# A two-helix minibinder against a cyanobacterial anti-sigma factor antagonist

The binder covered a largely helical surface of an anti-sigma factor antagonist from Cyanophyceae, where valines, leucines and a phenylalanine formed a nonpolar patch edged by polar and basic residues.

Target sequence, possibly one domain of the protein: MTSYQNLQTICPETSLTAANAAEFSQLLTQTIRESEVNKILINLKKVELVDSAAVVALVKATRLAKSQGKDLGLVSVNSQVRMVLELTQLDRFVQIYRDEADFLGYRYELMAA

Starting binder, 63 residues: SDEDDLDEILEALKKAMKKVMKYAKKRGIPPEERERVYKFFSELIEELKELREEDREEEEEKE

Predicted starting complex, target first:
Amino acid sequence: MTSYQNLQTICPETSLTAANAAEFSQLLTQTIRESEVNKILINLKKVELVDSAAVVALVKATRLAKSQGKDLGLVSVNSQVRMVLELTQLDRFVQIYRDEADFLGYRYELMAA
Amino acid sequence: SDEDDLDEILEALKKAMKKVMKYAKKRGIPPEERERVYKFFSELIEELKELREEDREEEEEKE
Repeated sequence: MTSYQNLQTICPETSLTAANAAEFSQLLTQTIRESEVNKILINLKKVELVDSAAVVALVKATRLAKSQGKDLGLVSVNSQVRMVLELTQLDRFVQIYRDEADFLGYRYELMAA
Repeated sequence: SDEDDLDEILEALKKAMKKVMKYAKKRGIPPEERERVYKFFSELIEELKELREEDREEEEEKE
């Protein structure tokens, strides 16, 4: 099965805190505004922790994507970051997906013929 | 507008904080841990209020 063609992925290299949240937010904003594709995926596999500034950056990016008719999602969210989003109810606004295929809408079993 | 969206998010967040704090107290979570949770929620609320103000200022500057 060929891979999907209209996805932009951002993978932060480290935990997201106030020290880098502004730069992260600016990168997300620029990517969303300039992307020629409608799906923006943030891969958090290298992110161990987020603080409140990082959560705000994610909220801001989600609002911008929505205003431009684009989908934004998170994958590879560890249990601590997921708990932060669930306890704040922001997981209802900033969507978490199992993996890239889930975000793109391919939820079938890989063995389906 | 996008500012109304933030108003809804802030309202939901304040309600979530109230529910989490009530639940944590009922479950016997230590006061110092409950205070850390409260501070995280409070900081998040303040930062989202700042985001709302930034959105308003950006619209004014484009005029």

Binder helix 1 ran past the target's R63, F93, T88 and L87, while helix 2 covered the target from D51 to R63 and reached V84 and T88. All structures and binding changes came from a model's assessment of each variant's interface, and none was measured. At each step, a script made substitutions in the incumbent, the best binder so far.

## Both helices along the nonpolar patch

Step 1 combined L6→Q, A16→Y and F41→I, and the predicted effect was strongly negative. The original side chains had rested against the target's R63, T88 and Q89. The variant could not be placed reliably, so its contacts offered no explanation.

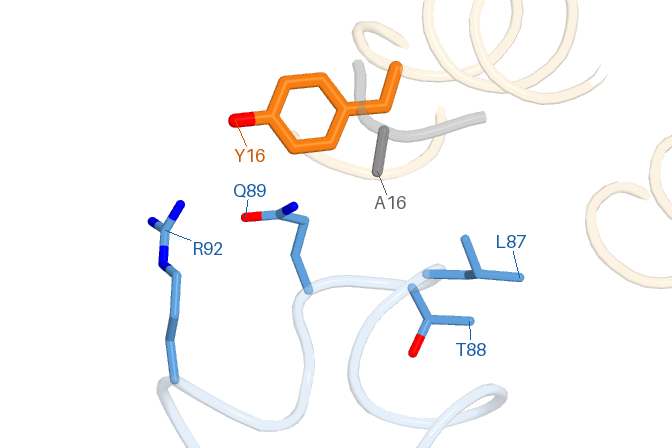
A16→Y near target L87, T88, Q89 and R92, with the variant overlaid on the earlier pose, the old side chain gray, the new one orange and target residues blue. Each close-up shows one of several predicted models, with close polar atoms joined by dashes; the discussion ignores those that don't recur across predictions.

With V20→T and D55→E, step 2 was predicted to bind more tightly and became the incumbent. T20 only grazed the target's L87, while the longer E55 kept the salt bridge to target R63, perhaps at a more comfortable reach. Binder E43 gained a hydrogen bond to target S52, and binder D5 lost its bridge to R63.

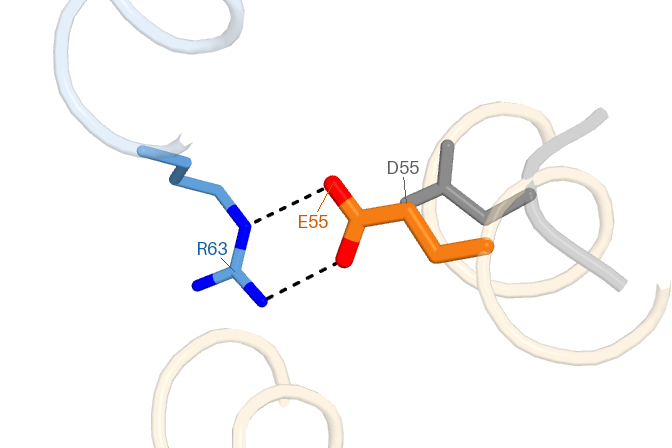
D55→E beside target R63.

Step 3 introduced I9→K, L13→I and L51→Y, and was predicted to bind much more weakly. K9 still lay against target F93, I13 nearly lost target T88, and Y51 added packing and a hydrogen bond to target R63. Placing a charge beside the nonpolar patch may have outweighed that gain.

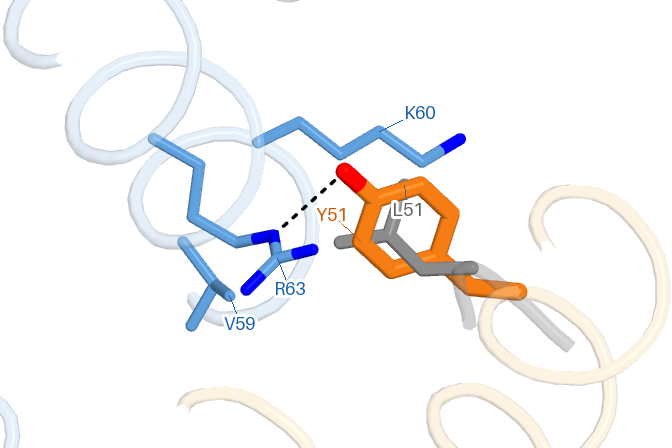
L51→Y with target V59, K60 and R63.

A16→T, F40→I and L44→S, in step 4, had a large negative predicted effect. No dependable pose emerged. F40 had covered target D51, S52 and V84, and L44 had covered V55 and T88, so shrinking both plausibly removed much of helix 2's nonpolar footing.

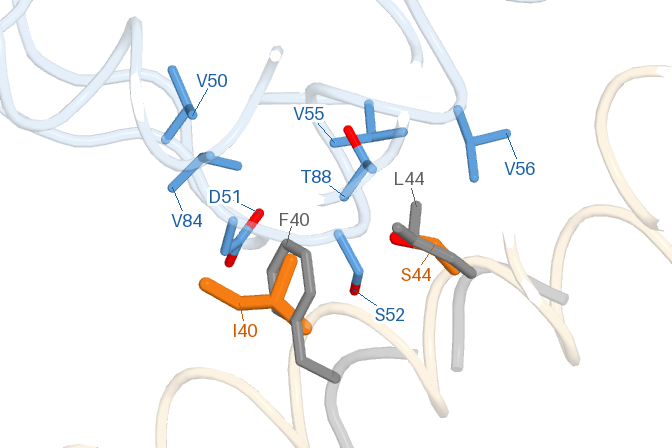
F40→I and L44→S among target D51, S52, V55, V84 and T88.

Step 5 paired L13→I with F41→L, and predicted binding fell sharply. I13 stayed on target T88, but L41 met L87 instead of T88, and the hydrogen bond from binder E43 disappeared. Both side chains remained hydrophobic, suggesting that shape mattered here too.

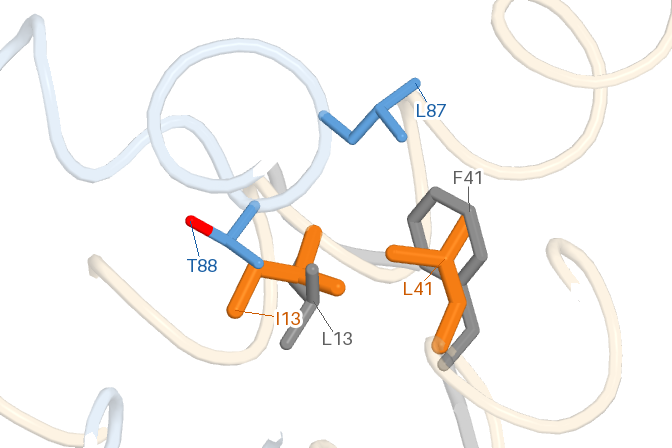
F41→L and L13→I beside target L87 and T88.

## The basic rim and neighboring contacts

For step 6, I9→L, L51→R and E55→I gave much weaker predicted binding. L9 extended its packing from target F93 to V59 and L90. However, R51 moved from target K60 to V56, and I55 gave up the salt bridge to R63. Binder E58 and E59 formed new bridges to K60 and R63, apparently too little to compensate.

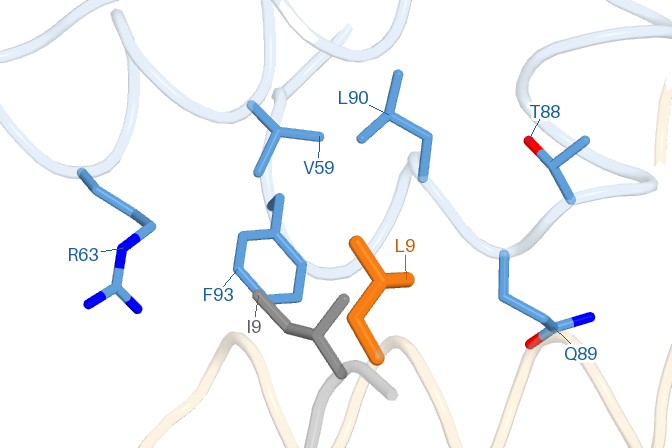
I9→L with target V59, L90 and F93.

Step 7, comprising E3→L, A16→G and E55→Q, was predicted to bind more weakly. L3 had no stable target contact, G16 lost alanine's light touch on target T88, and neutral Q55 only brushed R63. The lost salt bridge and glycine's poor helix propensity were both plausible costs.

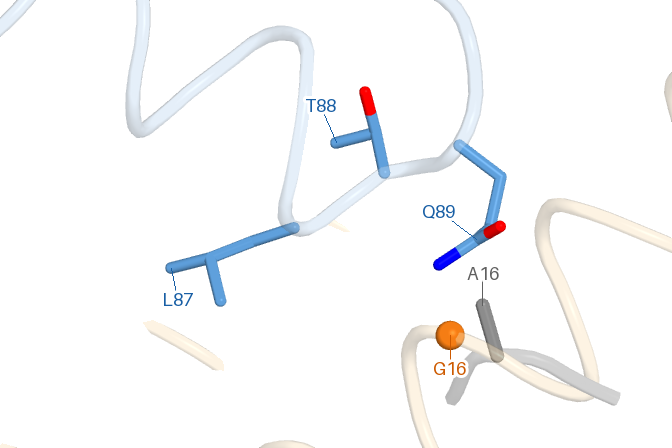
A16→G near target L87, T88 and Q89.

The predicted effect of L6→R and E54→R in step 8 was strongly negative. R6 still lay against target R63 but brought a like charge close to it, while R54 lost glutamate's faint contact with target K60. Repulsion from this basic rim was a likely contributor.

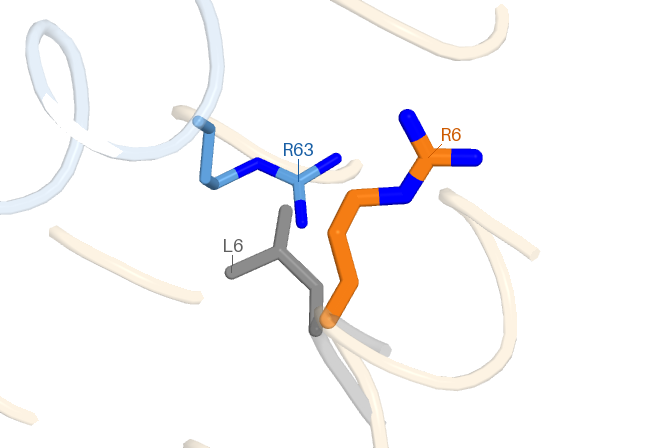
L6→R beside target R63.

Step 9 tried E3→W with L6→V, and the predicted effect was negative. E3 had only skimmed target R63, whereas W3 settled against R92 and F93; the smaller V6 remained on R63. These contacts did not explain the decline.

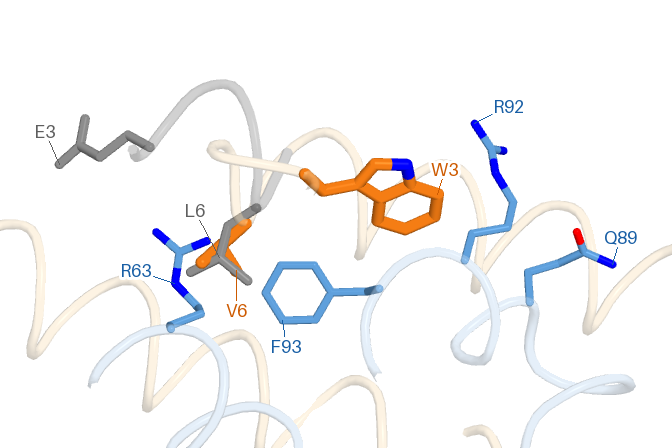
E3→W and L6→V near target R63, R92 and F93, with the old binder overlaid on the new pose.

L6→D and F40→Y made step 10 a much weaker predicted binder. D6 replaced leucine's packing on target R63 with a salt bridge, and Y40 kept phenylalanine's partners, target D51, S52 and V84. The contacts showed no obvious defect, although partly burying either new polar group could have been costly.

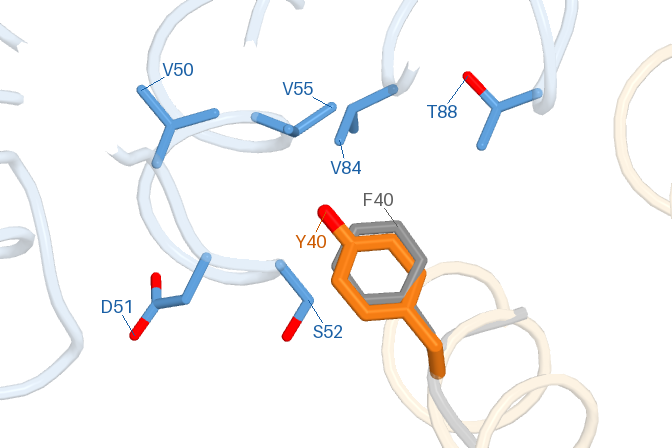
F40→Y with target D51, S52 and V84.

Step 11 brought E3→K and E47→S, leaving predicted binding essentially unchanged and the incumbent in place. K3 grazed target R63 as glutamate had, and S47 kept the contact with target V56. Neither acidic side chain appeared essential.

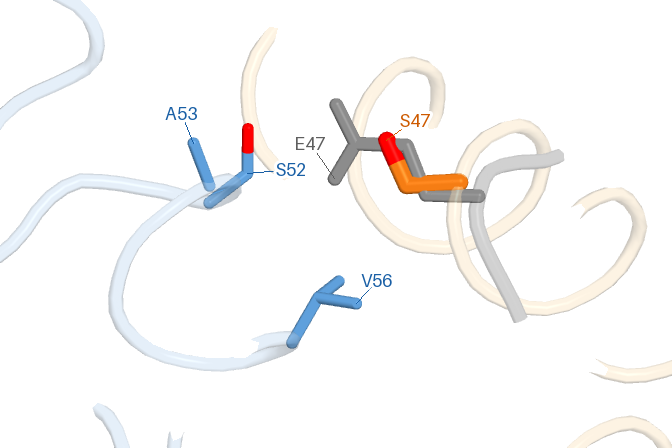
E47→S near target S52, A53 and V56.

In step 12, D2→Q, D5→W and A16→Q were predicted to weaken binding greatly. Position 2 lost its backbone hydrogen bond to target R63, and W5 traded a salt bridge with target K66 for packing on T62, R63, K66 and F93. Q16 hydrogen-bonded to target Q89 and the L87 backbone. The added contacts evidently did not ensure a better fit.

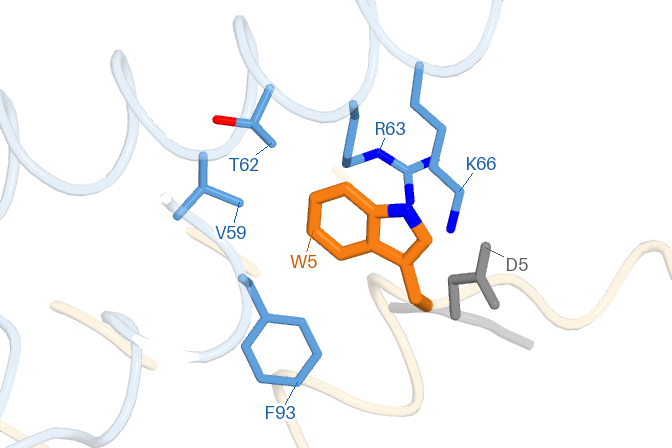
D5→W among target T62, R63, K66 and F93.

## The patch and its edge at target S52

Step 13 combined L13→F, E43→Y and E47→M, with a strongly negative predicted effect. F13 reached beyond target T88 to V55 and V59, Y43 lost the hydrogen bond to target S52, and M47 stayed on V56. The bulky ring at 13 might have crowded the interface, but its effect was not isolated.

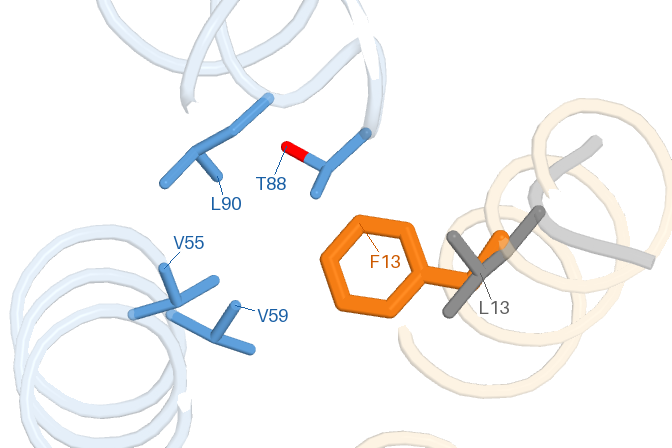
L13→F with target V55, V59, T88 and L90.

After E3→D, E47→S and E54→D in step 14, predicted binding was about the same, and the incumbent stood. The shorter aspartates lost marginal contacts with target R63 and K60, while S47 again touched V56. These peripheral positions seemed tolerant of shortening.

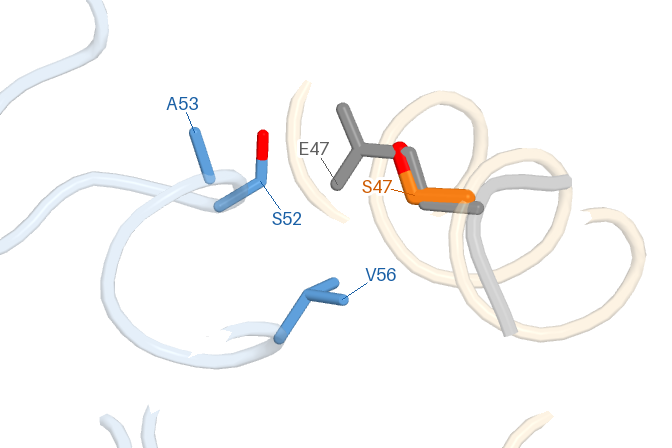
E47→S beside target S52, A53 and V56.

Step 15, D2→A with F40→H, was predicted to bind far more weakly. A2 preserved the backbone hydrogen bond to target R63, but H40 no longer held onto target D51, S52 or V84. That pointed toward position 40, where a smaller, more polar ring seemed a poor replacement.

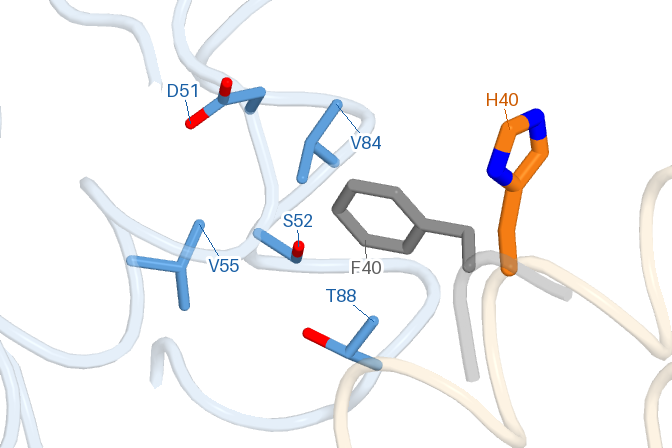
F40→H near target D51, S52 and V84.

## Around target F93, V59 and R63

L6→F, I9→M and A12→L had a positive predicted effect in step 16, and all entered the incumbent. F6 stayed on target R63, while M9 extended from F93 to V59 and L90. L12 reached target Q89, R92 and F93, where alanine had made no lasting contact. Binder D5 regained its bridge to R63, and binder E8 met F93. Broader nonpolar coverage probably helped, though no single substitution could be credited.

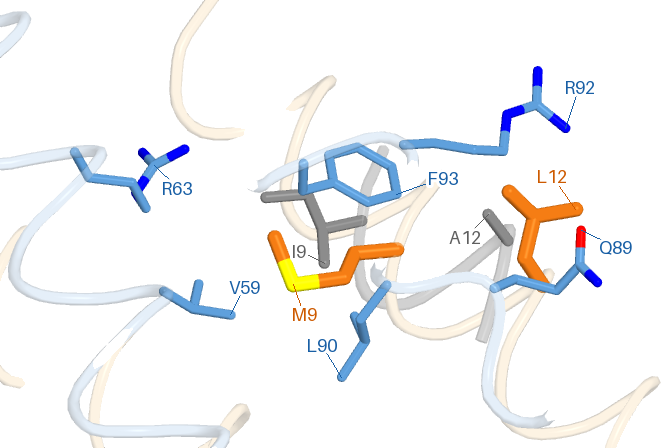
I9→M and A12→L with target V59, Q89, L90, R92 and F93.

Step 17 applied M9→F and F40→Y, and predicted binding was much weaker. F9 kept target V59 and L90 and met Q89, but lost F93; Y40 lost target V84. Binder D5, E8 and L44 also lost contacts, suggesting that the larger side chains disturbed the fit of both helices.

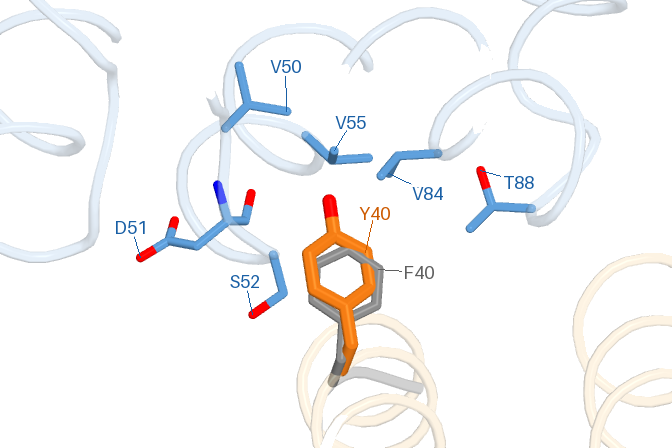
F40→Y near target D51, S52 and V84.

With D5→S, E43→N and E60→A, step 18 showed no appreciable predicted change, and the incumbent was retained. S5 replaced the salt bridge to target R63 with a hydrogen bond, N43 merely grazed target S52, and binder position 60 stayed clear of the target. The original polar contacts therefore looked dispensable.

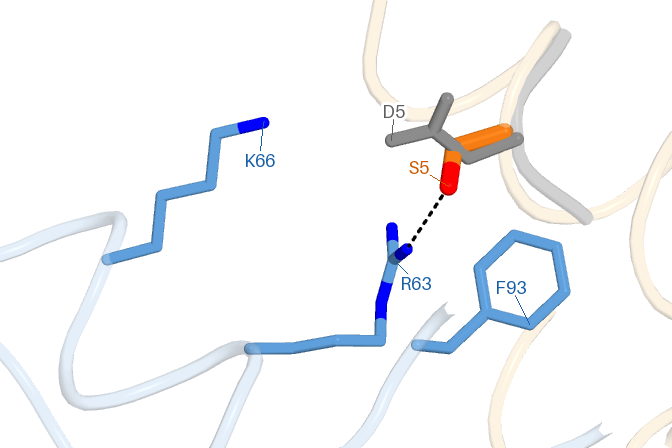
D5→S with target R63, K66 and F93.

Step 19 introduced D2→P, L13→V and L51→M; it was predicted to bind more tightly and became the incumbent. P2 kept the backbone hydrogen bond to target R63, and V13 packed on L90 instead of T88. M51 spread from target K60 across V56, V59 and R63, a flexible nonpolar fit that may have driven the gain. Binder E58 gained a bridge to target R33. The improvement came although binder R52 approached the like-charged R63, binder D5 and F6 lost their contacts with R63, and binder E8 left F93.

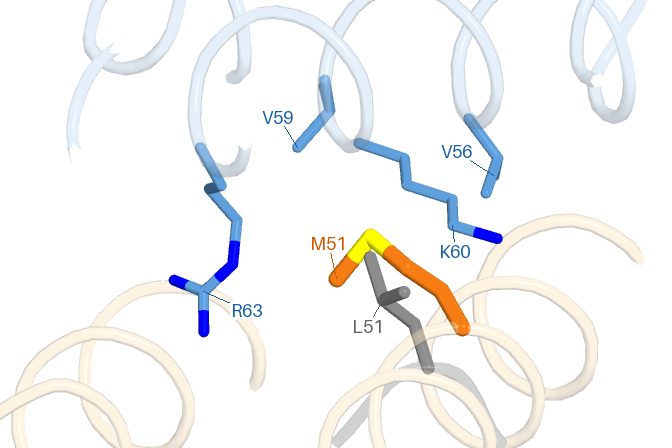
L51→M across target V56, V59, K60 and R63.

## What the target's surface favored

The best design overall came from step 19 and carried D2→P, L6→F, I9→M, A12→L, L13→V, V20→T, L51→M and D55→E. It was predicted to bind much more tightly than the starting binder, with a confidently modelled interface.

Final binder: SPEDDFDEMLELVKKAMKKTMKYAKKRGIPPEERERVYKFFSELIEELKEMREEEREEEEEKE

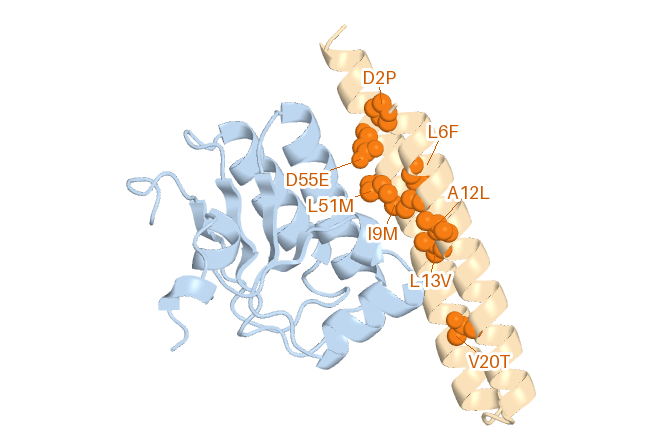
The final complex, with the target pale blue, the binder pale orange and side chains that differ from the start as orange spheres.

The predictions favored a closely fitted nonpolar center. On binder helix 1, M9, L12 and V13 together covered target V59, Q89, L90 and F93, with a small A16 against T88. On helix 2, F40 covered target D51, S52 and V84, while F41, L44 and L48 lay over L87, T88, V55 and V56. Flexible M51 joined this patch to the basic rim.

At that rim, the predictions favored an acidic binder residue 55 opposite target R63, accompanied in the final model by binder E54 and E58 pairing with target K60 and R33. Binder positions 3, 5, 43, 47 and 54 tolerated some polar replacements.

The predictions disfavored variants that replaced F40, even with tyrosine, changed A16 or F41, removed the charge at 55, or put a polar or charged side chain at 6. Aromatic rings at 9, 13 and 51 also appeared only in weaker predicted binders. Position 13 resisted a simple rule, since valine accompanied a gain and the similar isoleucine accompanied losses. Because substitutions always came in groups, these preferences remained inferences about individual positions.